The target was a phasin family protein from Ferrimonas.

Target sequence: MYMEMMKQFQDQAQRFSAPWVEMNQLLADHYQQLTRLQQEAGKHYTDLSIDQIQACADVKDLQTLTALAGKQMQLMGEISGRMMQDMQTLNEMGQAFRASMDKLTRPQS

Starting minibinder sequence: FLDVITDVIPEILKLLEDADPEITKTVKSILTQHGNFFTKLVDKIEEPAEKDEDLSGFAERFIGILVGFFLEFLLTILGFVKRNKNN

Predicted complex (target, then binder):
């Protein structure tokens, strides 16, 4: 029976490659964390895009252009602060992932 | 894409040659400040991304978003300068 043979093969592979299964799970968890962060950032940038379009539509003269320029600087600063925070979070996720991989590859005696 | 930005800025400057001196001075100041600020932001994002391939992909997406915002801002300036060239 094909399923029975595959199960027996998987059981033997799991015995000799248990760190491989845990490593794949850590990789999947790490990727899911990255994907969630990107989705949350994307929502934030979409909201800011709508605000940008509205502010650009309000430009009528030199005074409103100057006001837009000030808001644009503030917007770019806000986006940059969010991005630096997100990259810091990604770095922390990477450090946590490496610590988990080191623990996984270490002898358990 | 940064190449698109480097194409739009000269077009704005060309239109400013015929524009009112107050508009020309203000727009040139705005372009200089925002260009410098944008470049610094891109550099800050690319520096950490060189060290990690996961960060590189994330940084590339983010830079694309920044380019989009900055390009829309530049096109708004271009439209404003065009409207005021006829006055």
């Amino acid at each position: 029976m094909y399923m029975e043979m595959m199960k027996q093969f998987q059981d033997q592979a799991q015995r000799f490659s248990a760190p491989w299964v845990e490593m794949n799970q850590l990789l999947a968890d790490h990727y899911q964390q990255l994907t969630r962060l990107q989705q949350e950032a994307g929502k934030h940038y979409t909201d800011l895009s709508i605000d940008q379009i509205q502010a650009c539509a309000d430009v009528k003269d030199l005074q409103t252009l100057t006001a837009l320029a000030g808001k644009q600087m503030q917007l770019m600063g806000e986006i940059s602060g969010r991005m630096m925070q997100d990259m810091q979070t990604l770095n922390e996720m990477g450090q946590a992932f490496r610590a988990s991989m080191d623990k996984l590859t270490r002898p358990q005696s | 894409f940064l190449d698109v930005i480097t194409d739009v800025i000269p077009e704005i400057l060309k239109l400013l040659e015929d524009a009112d001196p107050e508009i020309t001075k203000t727009v040139k100041s705005i372009l200089t400040q925002h260009g410098n600020f944008f470049t610094k932001l891109v550099d800050k994002i690319e520096e950490p991304a060189e060290k990690d391939e996961d960060l590189s992909g994330f940084a590339e997406r983010f830079i694309g978003i920044l380019v989009g915002f900055f390009l829309e801002f530049l096109l708004t300036i271009l439209g404003f300068v065009k409207r005021n060239k006829n006055n």

Every structure and outcome described here was predicted by a model, and none was measured in the laboratory.

## Design 1: A59→M + F69→N

Together, A59→M + F69→N were predicted to leave the stability of the complex about the same. The starting binder could not be placed reliably on the target, so there were no old contacts to compare. In the variant, binder M59 rested against target M83 and M87, while binder N69 hydrogen-bonded to target S49 and touched L75. These contacts brought no overall gain, and the starting sequence remained the template, the best design so far and the basis for the next mutations.

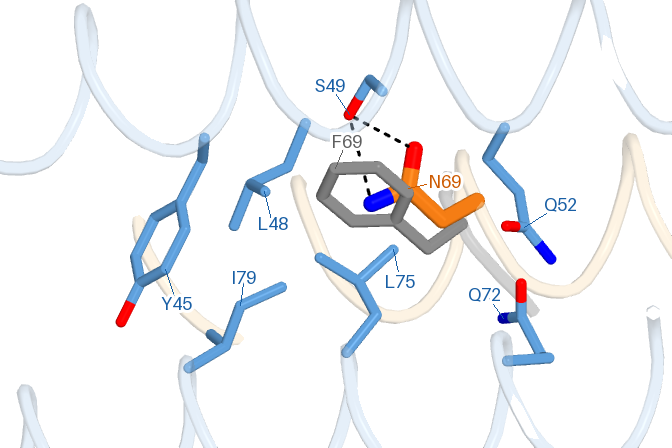
F69→N is shown near target S49, Q52 and L75, with the old side chain in gray, the new one in orange and target residues in blue. Only one of the repeated predictions is pictured each time, with dashes for its possible hydrogen bonds; some don't hold up in repeat predictions, and the text doesn't count them.

## Design 2: D52→M + D54→E

The pair D52→M + D54→E was predicted to stabilize the complex. Where the template had offered no dependable binding geometry, M52, in the binder loop before helix 3, now packed against target N91, and binder E54 formed a salt bridge with target R98. Methionine supplies a flexible nonpolar surface, and glutamate carries its charge farther than aspartate. Either could have helped, and both were carried into the new template.

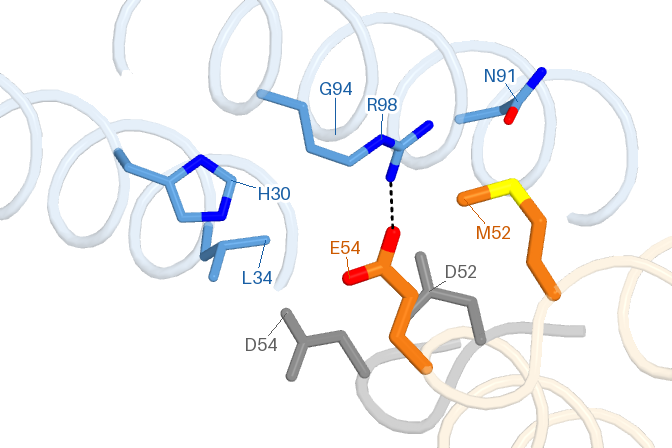
D52→M + D54→E are shown with target L34, N91 and R98.

## Design 3: F62→V

F62→V made little difference to the predicted stability. On binder helix 3, the phenylalanine had covered target M83, D86 and M87, whereas the smaller valine reached only M83. Binder F58 moved onto M83 as well, perhaps offsetting the loss, although binder L66 left that residue and F37 left target G77. The template kept F62.

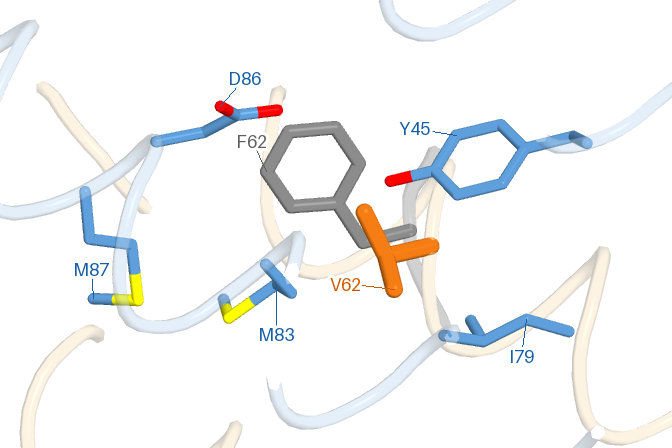
F62→V is shown beside target M83, D86 and M87.

## Design 4: V27→I + F69→L

Combining V27→I + F69→L was predicted to destabilize the complex, and the binder no longer had a well-defined position. Binder V27, on helix 2, had only grazed target L65. Binder F69 had been much more involved, lying against target L48, S49, Q52 and I79 and making backbone hydrogen bonds with Q52 and Q72. Loss of its ring was the likelier cause, but this design could not separate the mutations. Neither was kept.

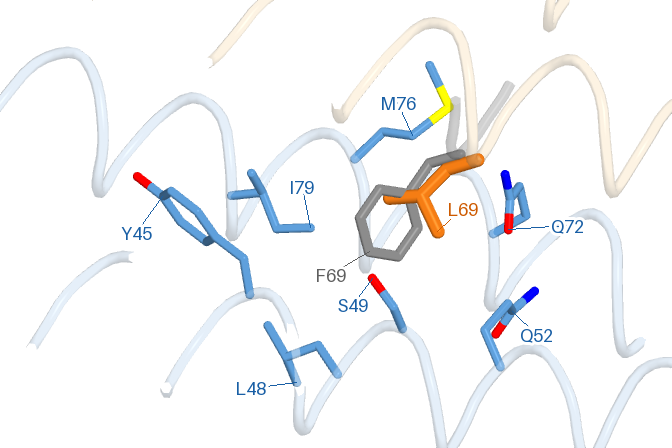
F69→L is shown among target L48, S49, Q52 and I79.

## Design 5: L66→D + F70→Y

With L66→D + F70→Y, the model predicted a destabilized complex. Binder L66 had nestled among target M76, I79 and M83, while its helix 3 neighbor F70 had only brushed target Q72 and M76. The variant could not be placed with confidence. Burying a carboxylate among nonpolar side chains is costly, which made the aspartate the main suspect, though the tyrosine may have contributed. The template stayed as it was.

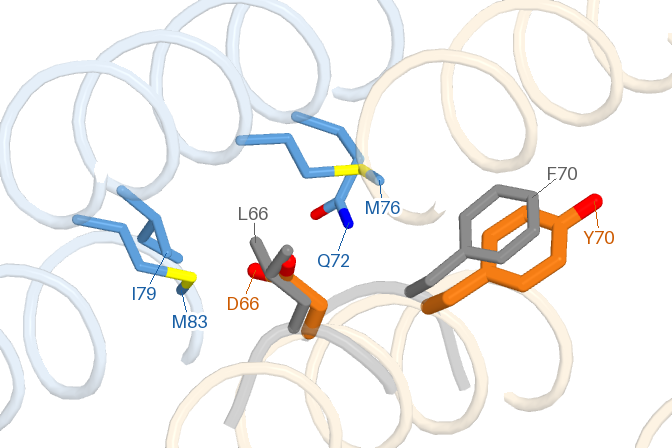
L66→D + F70→Y are shown facing target Q72, M76, I79 and M83.

## Design 6: E72→R

E72→R was predicted to stabilize the complex strongly. The glutamate on binder helix 3 had touched target C56. Arginine instead hydrogen-bonded to target Q52 and packed along Q52 and I53. Its long stem and hydrogen-donating tip seemed well matched to a polar residue beside a nonpolar one. Binder F37 lost contact with target G77, and binder F62 with target D86, but the gain prevailed and R72 joined the template.

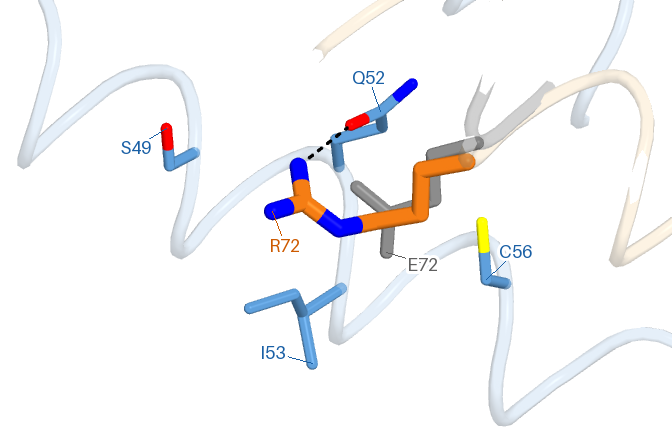
E72→R is shown next to target Q52, I53 and C56.

## Design 7: H34→N

The predicted stability barely moved with H34→N. On binder helix 2, histidine had hydrogen-bonded to the backbone of target A69 and packed against A69, Q72 and M73. Asparagine retained only M73, while binder F37 regained target G77. The histidine's bond therefore appeared dispensable in this setting, but replacing it offered no advantage, and H34 stayed.

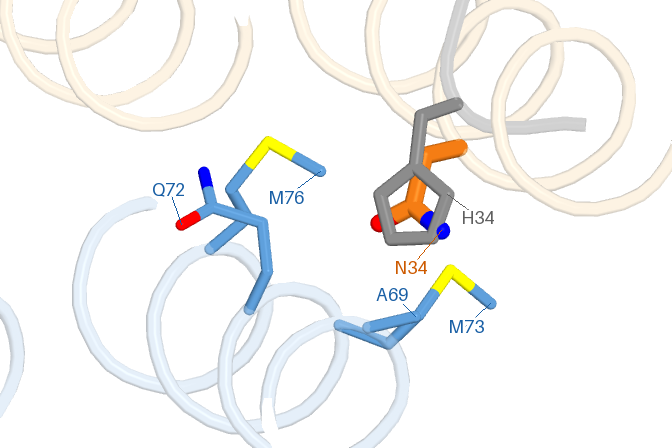
H34→N is shown with target A69, Q72 and M73.

## Design 8: A49→G

A49→G was predicted to destabilize the complex. Neither residue at this position in binder helix 2 made a lasting contact with the target, but the adjacent binder P48 lost its packing on target M87. Glycine favors helices much less than alanine does, so it may have loosened the segment that held P48 in place. The mutation was dropped.

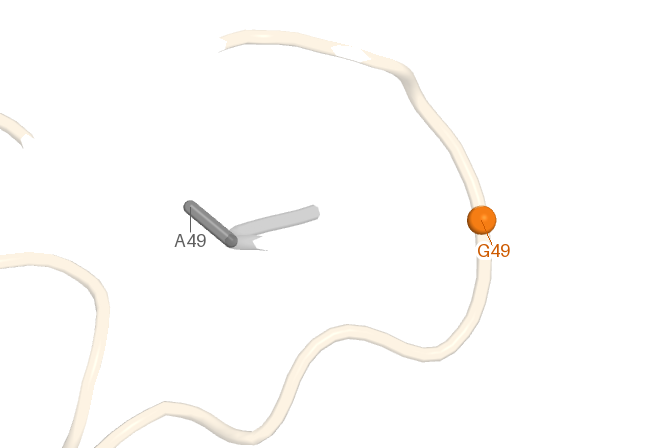
A49→G is shown with the old binder laid onto the new pose and no target residue close enough to draw.

## Design 9: L55→Y + F73→I

A large destabilization was predicted for L55→Y + F73→I, both on binder helix 3. Binder L55 had packed on target M87, and the tyrosine lay against L90 instead. Binder F73 had covered target L68, A69 and Q72, but isoleucine missed A69.

Helix 2 also rearranged. Binder H34 gave up target A69 for a hydrogen bond to Q72, F37 exchanged target M73 for S80, and T26 reached target L65. The altered shapes may have disturbed how both helices sat, though neither mutation could be blamed alone. Both were discarded.

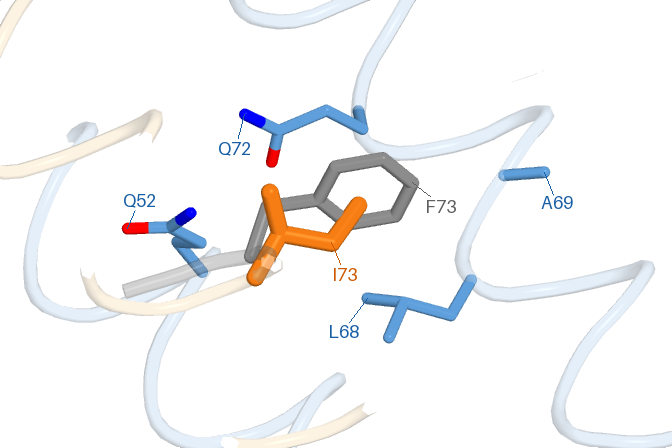
F73→I is shown against target L68, A69 and Q72.

## Design 10: Q33→E

For Q33→E, the prediction was a stabilized complex. Glutamine and glutamate at this position on binder helix 2 both packed against target M73, so the contacts did not explain the gain. The side chains are almost the same size, and an indirect effect of the added charge was one possibility. E33 became part of the template.

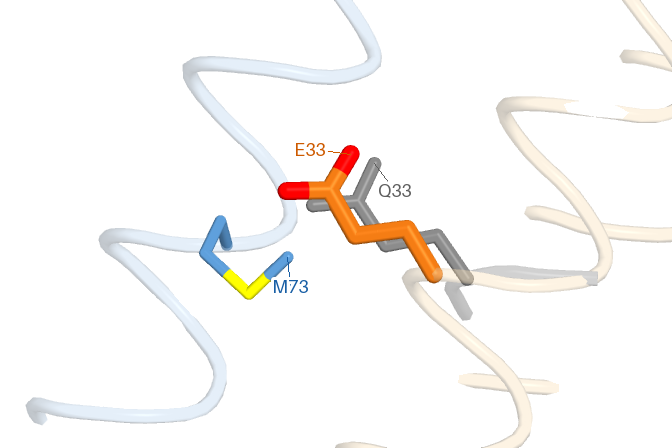
Q33→E is shown beside target M73.

## Design 11: I77→M + R83→K

I77→M + R83→K were predicted to destabilize the complex markedly. Toward the end of binder helix 3, I77 had just reached target L65, and methionine found no steady partner. Binder R83 had hydrogen-bonded to the backbone of V59 in a target loop, whereas lysine merely grazed K60.

Binder I30 also left target L65, and H34 left target A69, despite new contacts from binder H34, L41 and K44 to target M76, M83 and M84, respectively. Lysine preserves arginine's charge but not its reach or bonding geometry, so an anchor may have been lost, although the methionine could have shared the blame. The template was unchanged.

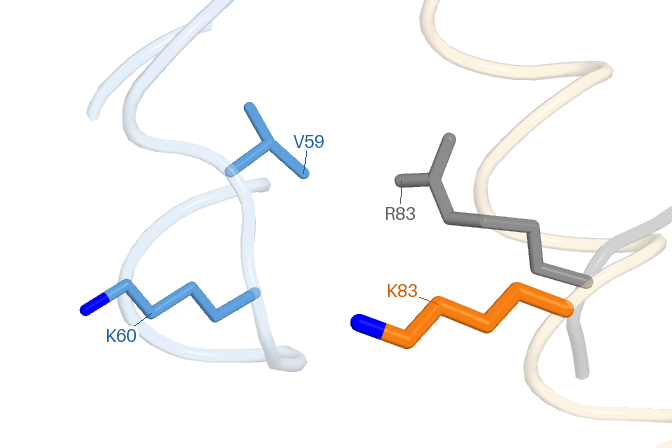
R83→K is shown near target V59 and K60.

## Design 12: F80→M

The single mutation F80→M was predicted to destabilize the complex severely. The ring on binder helix 3 had spanned target V59, K60, D61, L62 and L65, where the loop runs into a helix. Methionine lost K60 and L62. Farther away, binder F58 moved onto target M83, D86 and M87, while binder F62 lost M87, and I65 and L66 lost M83. A flexible hydrophobic chain apparently could not replace the broad ring, and F80 was retained.

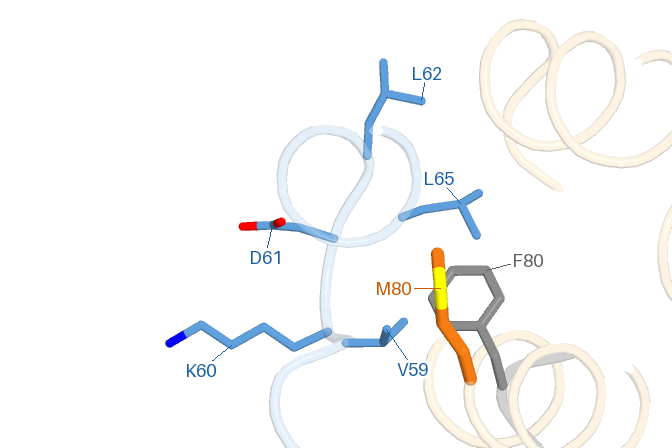
F80→M is shown among target V59, K60, D61, L62 and L65.

## Design 13: F69→L

On its own, F69→L was predicted to destabilize the complex greatly. Binder L69 still packed on target Q52 and I79, kept the backbone hydrogen bond with Q52 and added one with target Q72, but it no longer reached L48 or S49. Binder F58, F62, I65 and L66 shifted as in design 12. Leucine seemed too small to fill this site, supporting the suspicion raised by design 4. The template kept its phenylalanine.

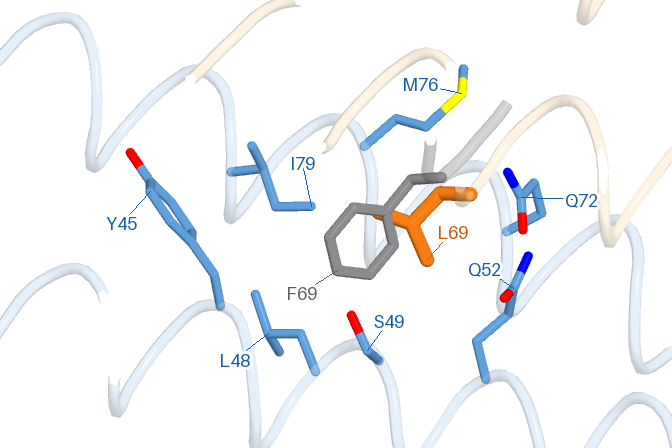
F69→L is shown with target L48, S49, Q52, Q72 and I79.

## Design 14: F62→V

Made in the current template, F62→V was predicted to destabilize the complex. Binder V62 again held target M83 without reaching D86 or M87. Binder F58 spread over these residues, while I65 and L66 lost M83. The same mutation had been neutral in design 3, before R72 and E33 were present, so the ring's value seemed to depend on the rest of the binder. F62 stayed.

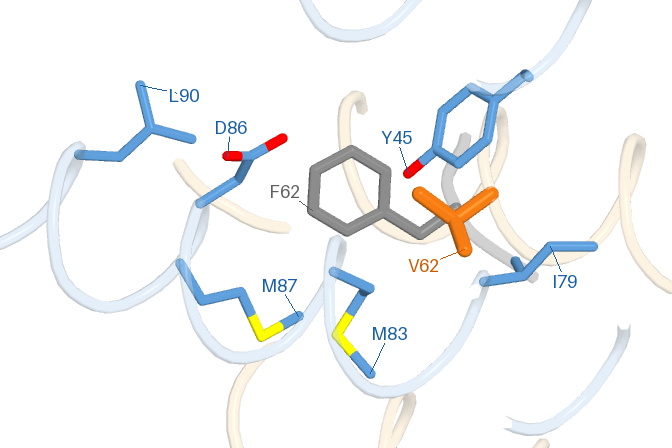
F62→V is shown with target M83, D86, M87 and L90.

## Design 15: F69→R + F73→N

The model predicted that F69→R + F73→N would sharply destabilize the complex. Binder F69 had packed against target L48, S49, Q52 and I79, and binder F73, one turn along, against target L68, A69 and Q72. With both rings replaced, no reliable arrangement emerged. Charged and polar groups probably suited these partly nonpolar surfaces poorly, although their separate costs were unknown. Neither mutation was carried forward.

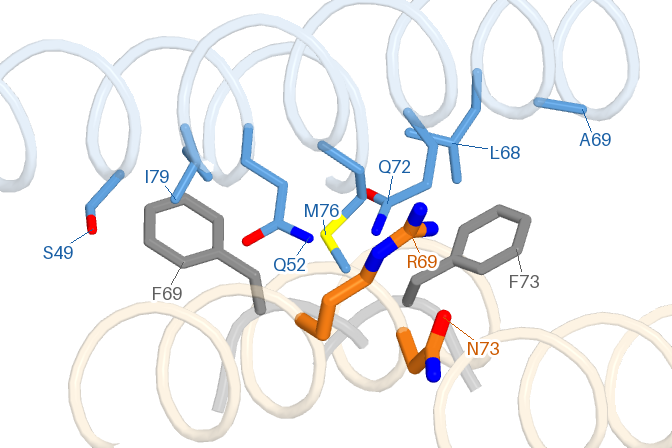
F69→R + F73→N are shown with the variant laid onto the template's pose, near target Q52, L68, A69 and I79.

## Design 16: H34→N + I65→N

H34→N + I65→N were predicted to destabilize the complex. Binder N34 again kept only target M73. On helix 3, binder I65 had packed between target Y45 and M83; asparagine stayed on Y45, adding a backbone hydrogen bond, but lost M83. Binder L66 lost target I79 and M83, and binder F58 took over target M87 from F62 while gaining M83 and D86. Since H34→N alone had been neutral, the loss of hydrophobic packing at position 65 was the likelier cause, though that comparison involved an earlier template. Both mutations were set aside.

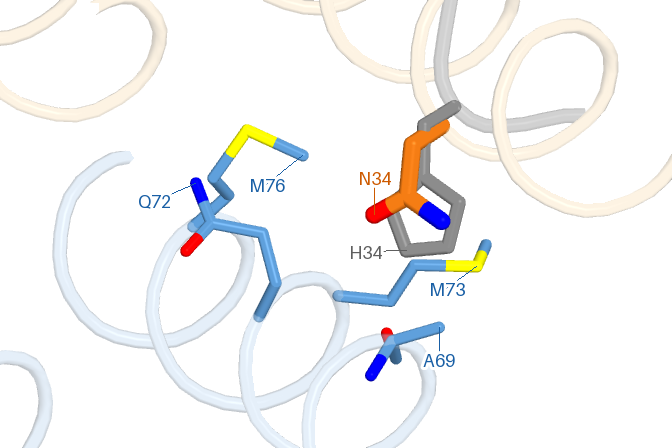
H34→N is shown facing target A69, Q72, M73 and M76.

## Design 17: L41→N

L41→N brought a large predicted destabilization. On binder helix 2, leucine had packed against target M76 and S80. Asparagine hydrogen-bonded to S80 but lost M76. Binder F58 gained target D86 and replaced F62 on M87, and binder F69 added a backbone hydrogen bond with target Q72. The new bonds apparently did not repay the loss of nonpolar packing, so L41 remained.

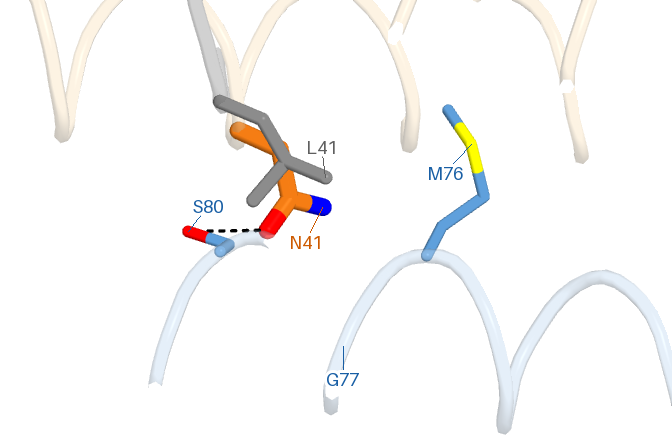
L41→N is shown with target M76, G77 and S80.

## What the predictions favored

The best binder overall was design 10, carrying Q33→E + D52→M + D54→E + E72→R. It had a confidently modelled interface and was predicted to form a far more stable complex than the starting binder.

Final sequence: FLDVITDVIPEILKLLEDADPEITKTVKSILTEHGNFFTKLVDKIEEPAEKMEELSGFAERFIGILVGFFLRFLLTILGFVKRNKNN

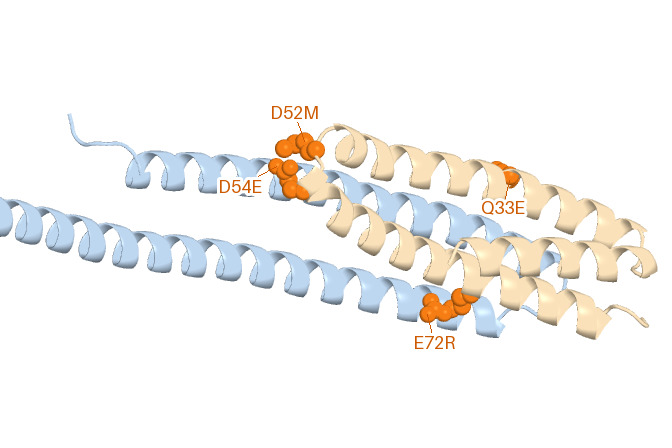
The whole final complex is shown with the target in pale blue, the binder in pale orange and the side chains that differ from the start as orange spheres.

The predictions favored a long, largely hydrophobic face built from binder helices 2 and 3. The clearest preferences were for phenylalanine at binder position 69, against target L48, S49, Q52 and I79, phenylalanine at 80, against target V59 to L62 and L65, and leucine at 41, against target M76 and S80. Binder F62 mattered in the later template, beside target M83 and M87. Paired mutations suggested, less firmly, keeping binder L55, I65, L66 and F73 nonpolar and close to their original shapes.

Among polar residues, the predictions favored arginine at binder position 72, reaching target Q52, and glutamate at 33, for reasons the contacts left open. Binder M52 and E54 helped as a pair near target N91 and R98, and binder R83 may have anchored the backbone of target V59. The changes to avoid were shrinking the key aromatic side chains, trading hydrophobic packing for a hydrogen bond or a buried charge, and putting glycine at binder position 49, even though that residue made no steady contact with the target.